Engineer: The target is FlgN from Candidatus Photodesmus katoptron, and the binder is a 116-residue nanobody.

Target sequence: MLSDLLVYQLKNATQLAALLEKEKLAIANRNSSQIEFLAKEKIALIEQLKETDNHINSYPDISNIIKIKNFSKQIDKIYSIIRECKVLNLINGEVLERVRLSFSRLHSLIQEDNENGSIIYNSVGKKFTINTPGTDIKV

Starting nanobody: QVQLQESGGGLVQPGGSLRLSCAASGDIFSIIIMGWYRQSPGKQRELVATIFRNGMALHVYSVKGRFTISRENAKNAWYLQMNSLKPEDTGVYYCHARLYNGARSWGQGTQVTVSS

The predicted pose of the binder on its target:
Amino acid sequence: MLSDLLVYQLKNATQLAALLEKEKLAIANRNSSQIEFLAKEKIALIEQLKETDNHINSYPDISNIIKIKNFSKQIDKIYSIIRECKVLNLINGEVLERVRLSFSRLHSLIQEDNENGSIIYNSVGKKFTINTPGTDIKV
Amino acid sequence: QVQLQESGGGLVQPGGSLRLSCAASGDIFSIIIMGWYRQSPGKQRELVATIFRNGMALHVYSVKGRFTISRENAKNAWYLQMNSLKPEDTGVYYCHARLYNGARSWGQGTQVTVSS
């Protein structure tokens, strides 16, 4: 049923929000292994959100059904959480990059560097860096 | 990279059953989502079913109760059990993987024909 899909999507969105708060703390604590772990989990959860959205959008007569007050309220709640997630993800990415730049300059002076901190966010629009150790590709 | 190979398509009468298989090779541990899509003649490719890493399976409304997506971990294989087949289920069925790095992989497709 569509209601079950929306309950599942709300759970997915809520889980992403909780994960991003954990990521914020891991960055603040400079816990590289935890940052890497959470980045992998974040990718999986984002793809899960996208695929669940595909199922919602394939529901028959979805354009009329989403106008029903109860479903509209659930969808608005989900979107609200996702918007907050996008903001927090950008903030976490910016904080992580500033931490890495600070360490990178120091490492250059001492001669050891890199961007071992994994990056999930995209520095430019529609392409994103895949968060794997030693394969950080920025676009 | 992940390579996907479908099998199990064929010609079946209405009300019949088929089981599609999707074998994966390559970087199979990077797969986070597997799905089945189908393309009927003259139509766009459409979603049929999805299975997530946690085992949660979703099926679109038109096939719910008739089709079941599943995984066999020992063989790195995914299946679509199709029961109570209808002429409107006719099309090319594609196995699809979403990977950890954001990439997508598609199988070559297998033809399913339900003749009335």

Where is the site?

Analyst: It is mostly helical. Target E47 and E51 form an acidic patch, with L5, Y8, A44, Q48 and H55 offering packing surfaces around it. Numbering runs sequentially along each chain, without an antibody scheme. All structures and binding effects here are computed from modelled interfaces, not measured.

Engineer: The first candidate combines L58Y and Y100S. Binder L58 in CDR2 rests against target L5, T52 and H55, and Y100 in CDR3 against target K40. Does the pair weaken the hold?

Analyst: Yes, the predicted hold is greatly reduced, and no reliable pose emerges. Burying a hydroxyl at 58 or losing the ring at 100 could be responsible.

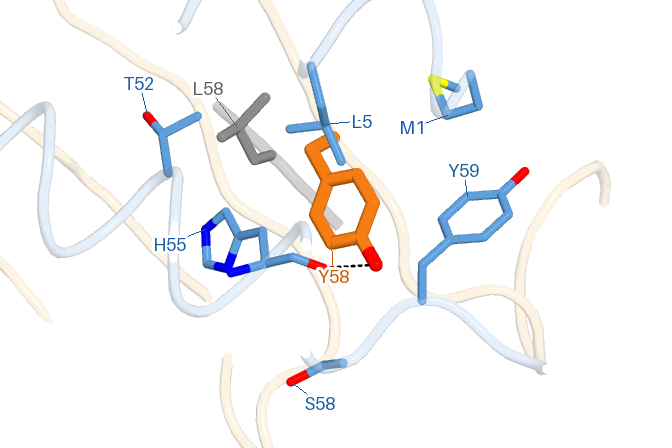
L58Y, with the old side chain gray, the new one orange, and target residues including L5, T52 and H55 blue. In every panel, a dashed line is a polar contact in that particular model; a bond that most other predictions lack is treated as absent in the text.

Engineer: Binder I32 in CDR1 touches target A44 and E47, while R98 in CDR3 forms salt bridges with target E47 and E51. Is I32M with R98Y expected to enhance or reduce affinity?

Analyst: It is expected to reduce it sharply, leaving the placement uncertain. Losing the positive charge that faces the glutamates is a plausible cause, though methionine may contribute.

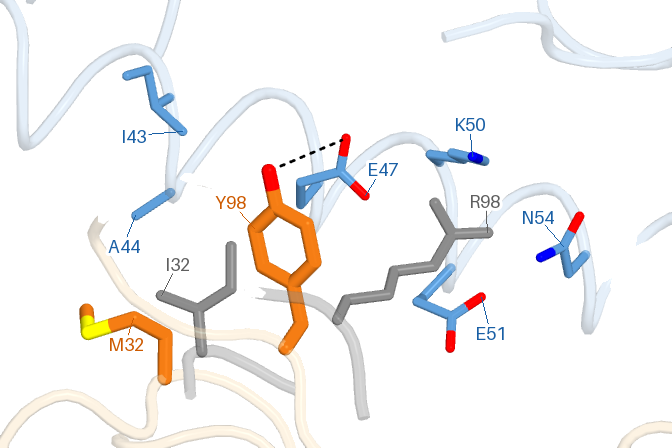
R98Y and I32M, with target A44, E47 and E51.

Engineer: Is I32K alone, replacing that same contact with target A44 and E47, an improvement over the running best?

Analyst: No, it's a large predicted step backward, with no dependable pose. Despite the nearby glutamate, this spot may need compact hydrophobic packing more than an opposite charge.

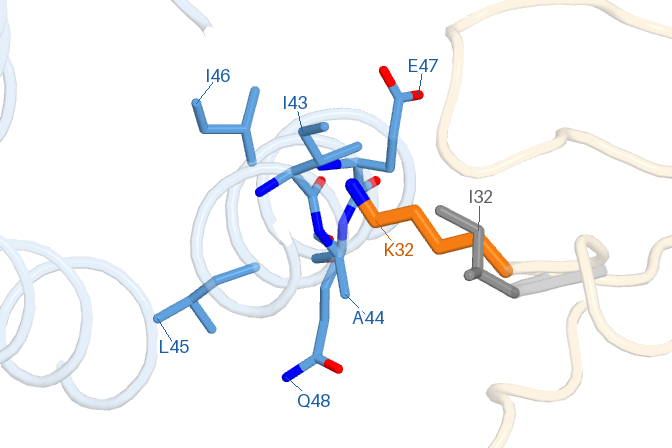
I32K laid onto the earlier pose, near target A44 and E47.

Engineer: Binder T50 in CDR2 lies against target E51 and H55 and hydrogen-bonds to both. Does T50R leave binding intact?

Analyst: No, it severely impairs predicted binding, and the nanobody has no clear placement. Arginine is probably too long for the space where threonine makes its bonds.

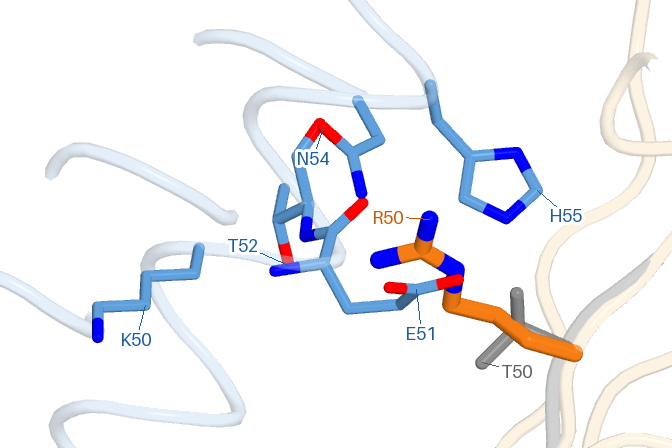
T50R laid onto the earlier pose, near target E51 and H55.

Engineer: T50N trades the threonine bonded to target E51 and H55 for a modestly sized amide. What's the effect?

Analyst: Negative, and strongly so in the prediction. No trustworthy pose appears. Asparagine can hydrogen-bond, but presumably not with the hydroxyl's geometry.

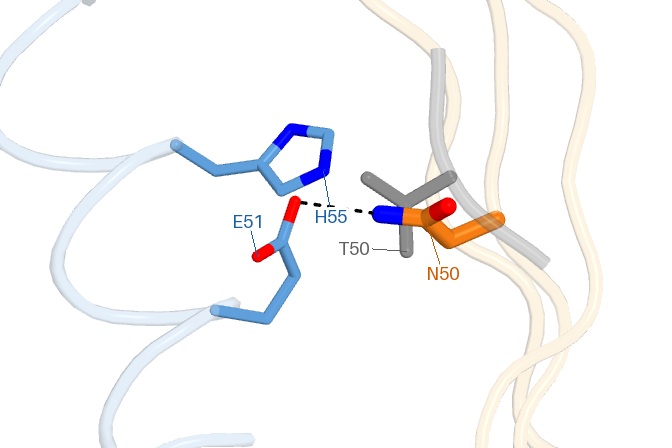
T50N, with target E51 and H55.

Engineer: Binder N54 in CDR2 only grazes target Y8 and Q48. Does N54T loosen the hold?

Analyst: No, the predicted hold becomes firmer, and this is now the running best. Threonine makes no consistent target contact, so the contacts don't explain the gain.

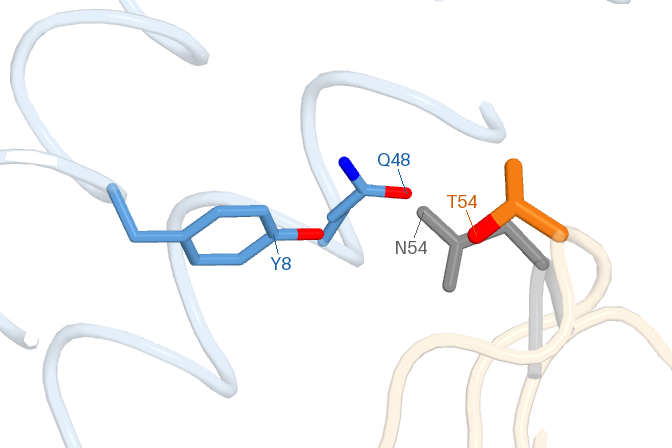
N54T, with target Y8 and Q48.

Engineer: Next, T50Y replaces the binder's link to target E51 and H55, and N101G changes a CDR3 residue with no lasting target contact. Enhancing or reducing?

Analyst: Expected to be heavily reducing, without a credible pose. Tyrosine likely crowds position 50, although glycine could also loosen CDR3.

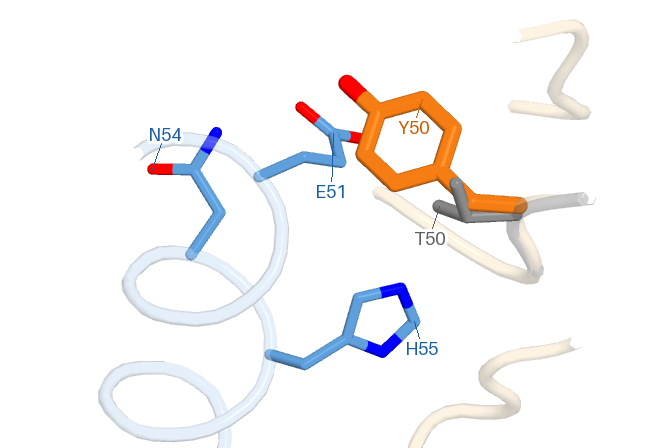
T50Y laid onto the earlier pose, near target E51, N54 and H55.

Engineer: I32Y puts a ring where isoleucine meets target A44 and E47. Does it improve on the running best?

Analyst: No, it is predicted to be far worse. Tyrosine keeps the contact with target A44 but loses E47, suggesting that the ring fits this surface poorly.

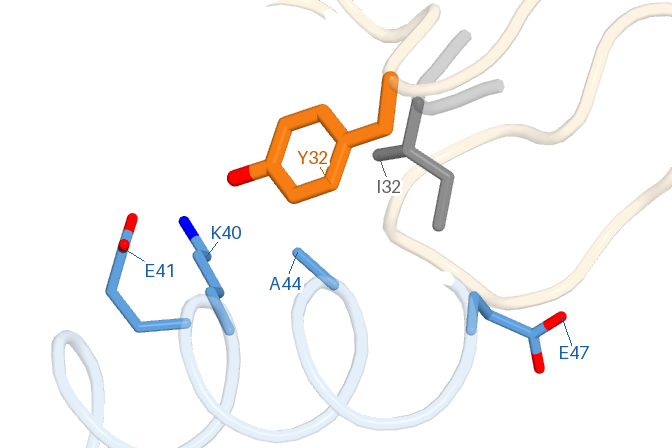
I32Y, with target K40, E41, A44 and E47.

Engineer: In the running best, binder R53 in CDR2 forms a salt bridge with target E41, and binder L58 touches target L5, Y8, T52 and H55. Does R53K with L58N preserve binding?

Analyst: No, modelled binding suffers badly, and the pose is unresolved. Lysine keeps the charge, so a polar amide at the packing position 58 is the likelier culprit, but neither substitution is isolated.

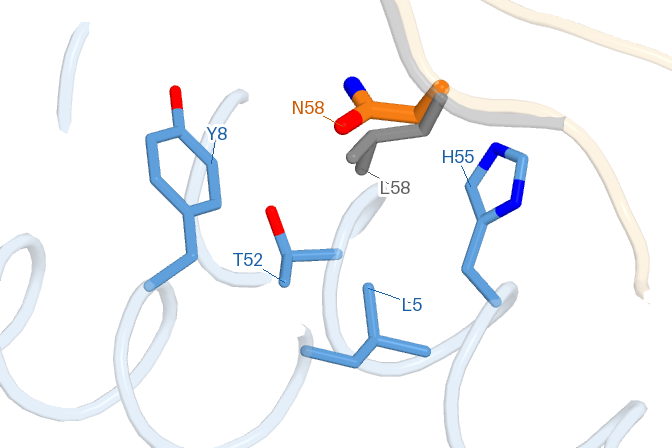
L58N laid onto the earlier pose, near target L5, Y8, T52 and H55.

Engineer: Binder F52 in CDR2 sits against target Y8, Q48 and E51. What does F52S do?

Analyst: Negative, by a wide predicted margin, with no reliable placement. Serine probably leaves empty much of the space the ring fills.

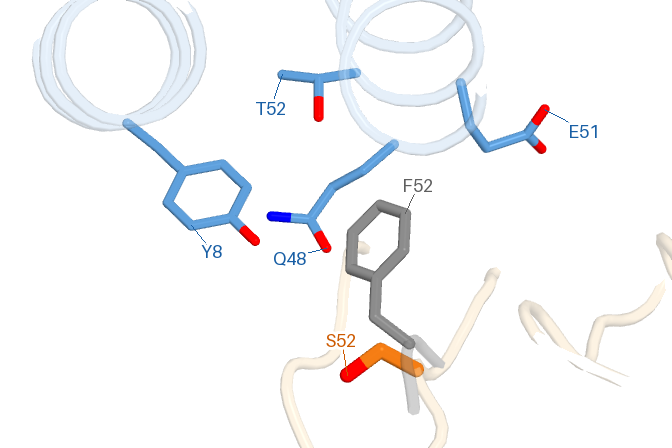
F52S laid onto the earlier pose, near target Y8, Q48 and E51.

Engineer: T50L and F52L replace both the hydroxyl bonded to target E51 and H55 and the ring against target Y8, Q48 and E51. Is the hold reduced?

Analyst: Yes, the predicted hold drops steeply, and no convincing pose remains. Hydrophobicity alone seems insufficient, since leucine offers neither hydrogen bonds nor a flat face. Each substitution's share is unknown.

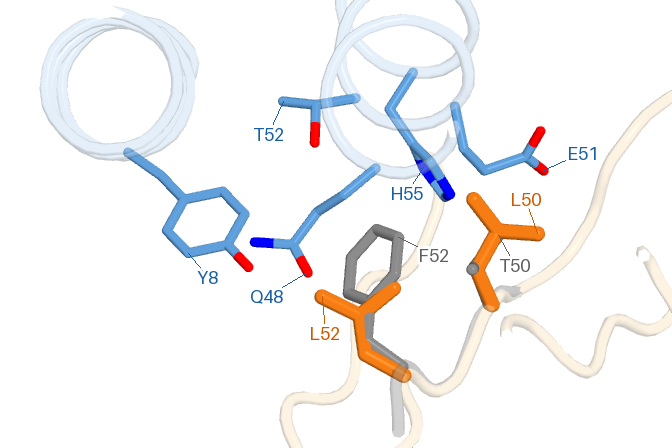
F52L and T50L laid onto the earlier pose, near target Y8, Q48, E51 and H55.

Engineer: Binder F29 in CDR1 has no regular target contact, while L58 meets target L5, Y8, T52 and H55. Is F29S with L58F expected to raise or lower affinity?

Analyst: To raise it, and both join N54T in the running best. Binder F58 keeps target L5, Y8 and H55, adds D4 and loses T52, while binder I33 gains target Q48. A broader nonpolar face may cover this patch better, though F29S could contribute. Ring size alone therefore seems unlikely to explain the earlier loss with L58Y and Y100S.

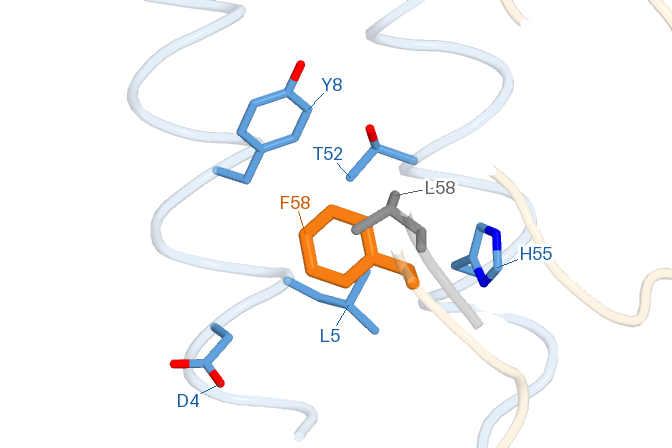
L58F, with target D4, L5, Y8, T52 and H55.

Engineer: T50N returns on this new background, where threonine still bonds to target E51 and H55. Is it an improvement here?

Analyst: No, it's again a major predicted setback with an uncertain pose. The repeat suggests a local mismatch that the other substitutions don't relieve.

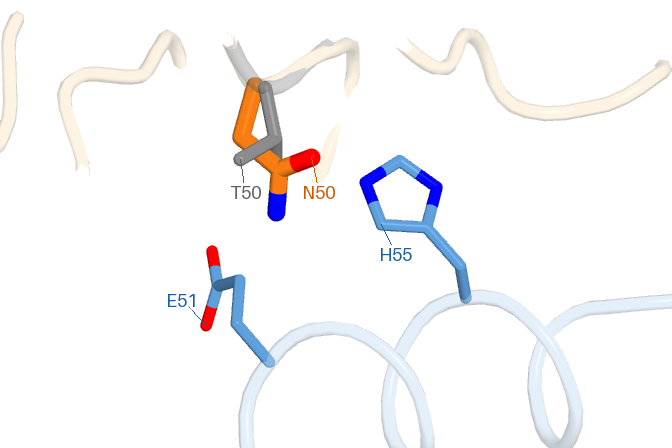
T50N laid onto the earlier pose, near target E51 and H55.

Engineer: Does F52T, replacing the ring against target Y8, Q48 and E51, leave binding intact?

Analyst: No, computed binding is much weaker, and no pose can be trusted. Threonine has a methyl group more than serine, but apparently still covers too little.

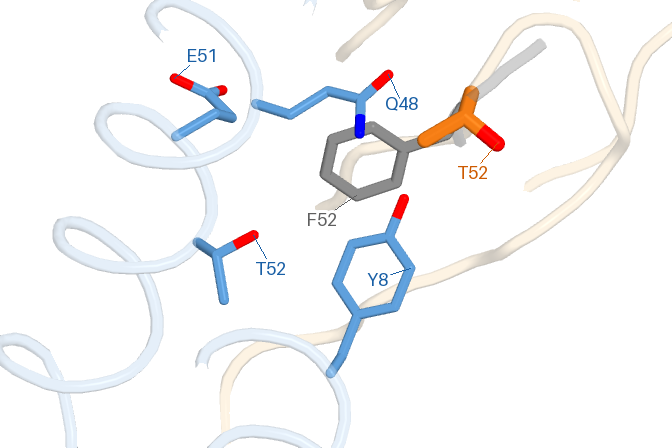
F52T laid onto the earlier pose, near target Y8, Q48 and E51.

Engineer: I32R changes the contact with target A44 and E47, and F52L the one with target Y8, Q48 and E51. Their joint effect?

Analyst: Negative. The predicted loss is large, with no settled placement. Arginine may share lysine's difficulty at 32, and leucine may be a poor stand-in for the ring, but this candidate can't separate them.

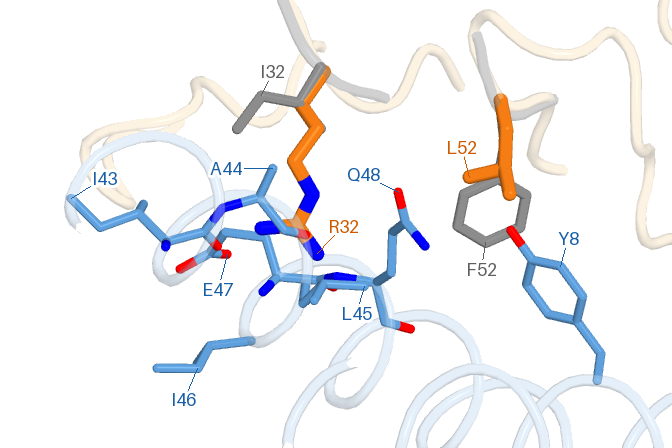
I32R and F52L laid onto the earlier pose, near target Y8, A44, E47 and Q48.

Engineer: T50S alters the residue bonded to target E51 and H55, and L99V a CDR3 residue that just brushes target I43 and E47. Do they weaken the hold?

Analyst: No, the predicted hold is about the same, so neither is carried forward. Serine keeps the hydrogen bonds and packing, valine brushes the same residues, and binder T54 gains a hydrogen bond to target Y8. A small hydroxyl side chain appears to be what position 50 needs.

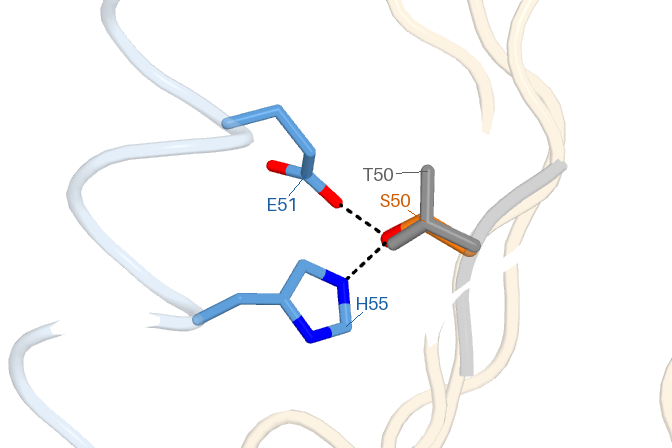
T50S, with target E51 and H55.

Engineer: Binder I33 in CDR1 contacts target E47, Q48 and E51, and binder T54 now skims target Y8. Is I33L with the reversion T54N affinity-enhancing or affinity-reducing?

Analyst: Expected to be enhancing, and this becomes the running best. Binder L33 keeps target Q48 and E51 but leaves E47, binder N54 lightly touches target Y8 and K11, and binder R53 gains a hydrogen bond to target Q48. Leucine's different branching may let the loops settle better. The earlier preference for threonine at 54 points toward I33L, but doesn't establish it on this background.

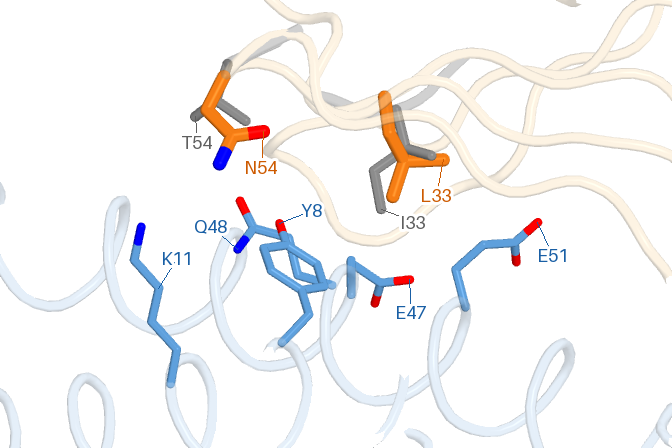
I33L and T54N, with target Y8, K11, E47, Q48 and E51.

Engineer: F52N puts an amide in place of the ring touching target Y8, Q48 and E51. Is that better than the running best?

Analyst: No, predicted binding falls far behind, with no dependable pose. As with serine and threonine, a smaller polar side chain probably can't replace the aromatic packing.

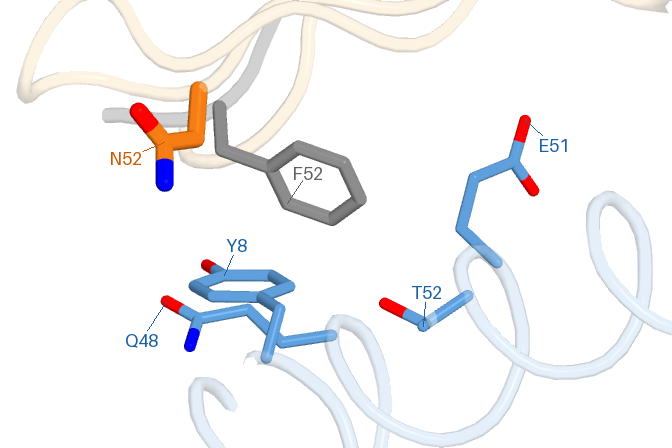
F52N laid onto the earlier pose, near target Y8, Q48 and E51.

Engineer: Which design is best overall?

Analyst: The one carrying F29S, I33L and L58F, with binder position 54 back to asparagine. Its predicted binding is far better than the starting design's, and its interface is modelled with confidence.

Final sequence: QVQLQESGGGLVQPGGSLRLSCAASGDISSIILMGWYRQSPGKQRELVATIFRNGMAFHVYSVKGRFTISRENAKNAWYLQMNSLKPEDTGVYYCHARLYNGARSWGQGTQVTVSS

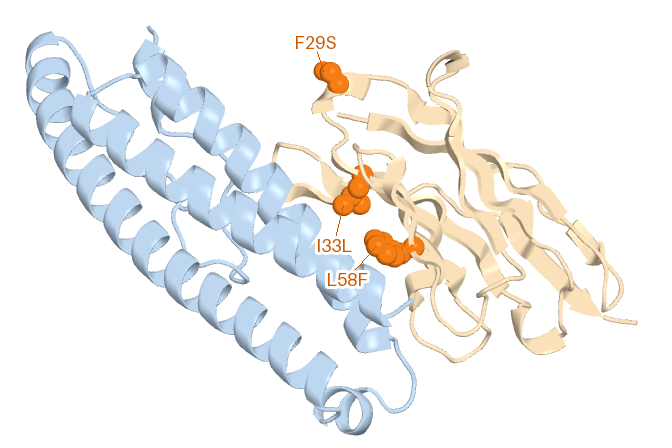
The whole final complex, with the target pale blue, the binder pale orange, and side chains that differ from the start as orange spheres.

Engineer: What does this target want from a binder?

Analyst: The predictions favor a polar center surrounded by close packing. Target E51 takes hydrogen bonds from binder T50 and framework Y37, while binder R98 pairs with target E47 and E51. Position 50 suits threonine or serine, whose hydroxyl also reaches target H55.

Around that center, they favor phenylalanine at binder 52 and 58, which join M56 against target Y8, and aliphatic side chains at 32 and 33. The support for F58 and L33 comes only from paired substitutions. Binder R53 adds a salt bridge to target E41, and Y100 lies against target K40 and A44. The framework extends the surface, with L47 meeting target N54 and H55, and Y61 meeting target Y59 and P60.

The clearest things to avoid in the binder are lysine or tyrosine at 32, larger side chains at 50, and small polar ones at 52. Paired candidates also suggest caution about removing R98 or Y100, or adding polarity at 58. Acidic as the site is, the predictions favor keeping the fitted shapes and hydrogen bonds at 32 and 50 over adding positive charge there.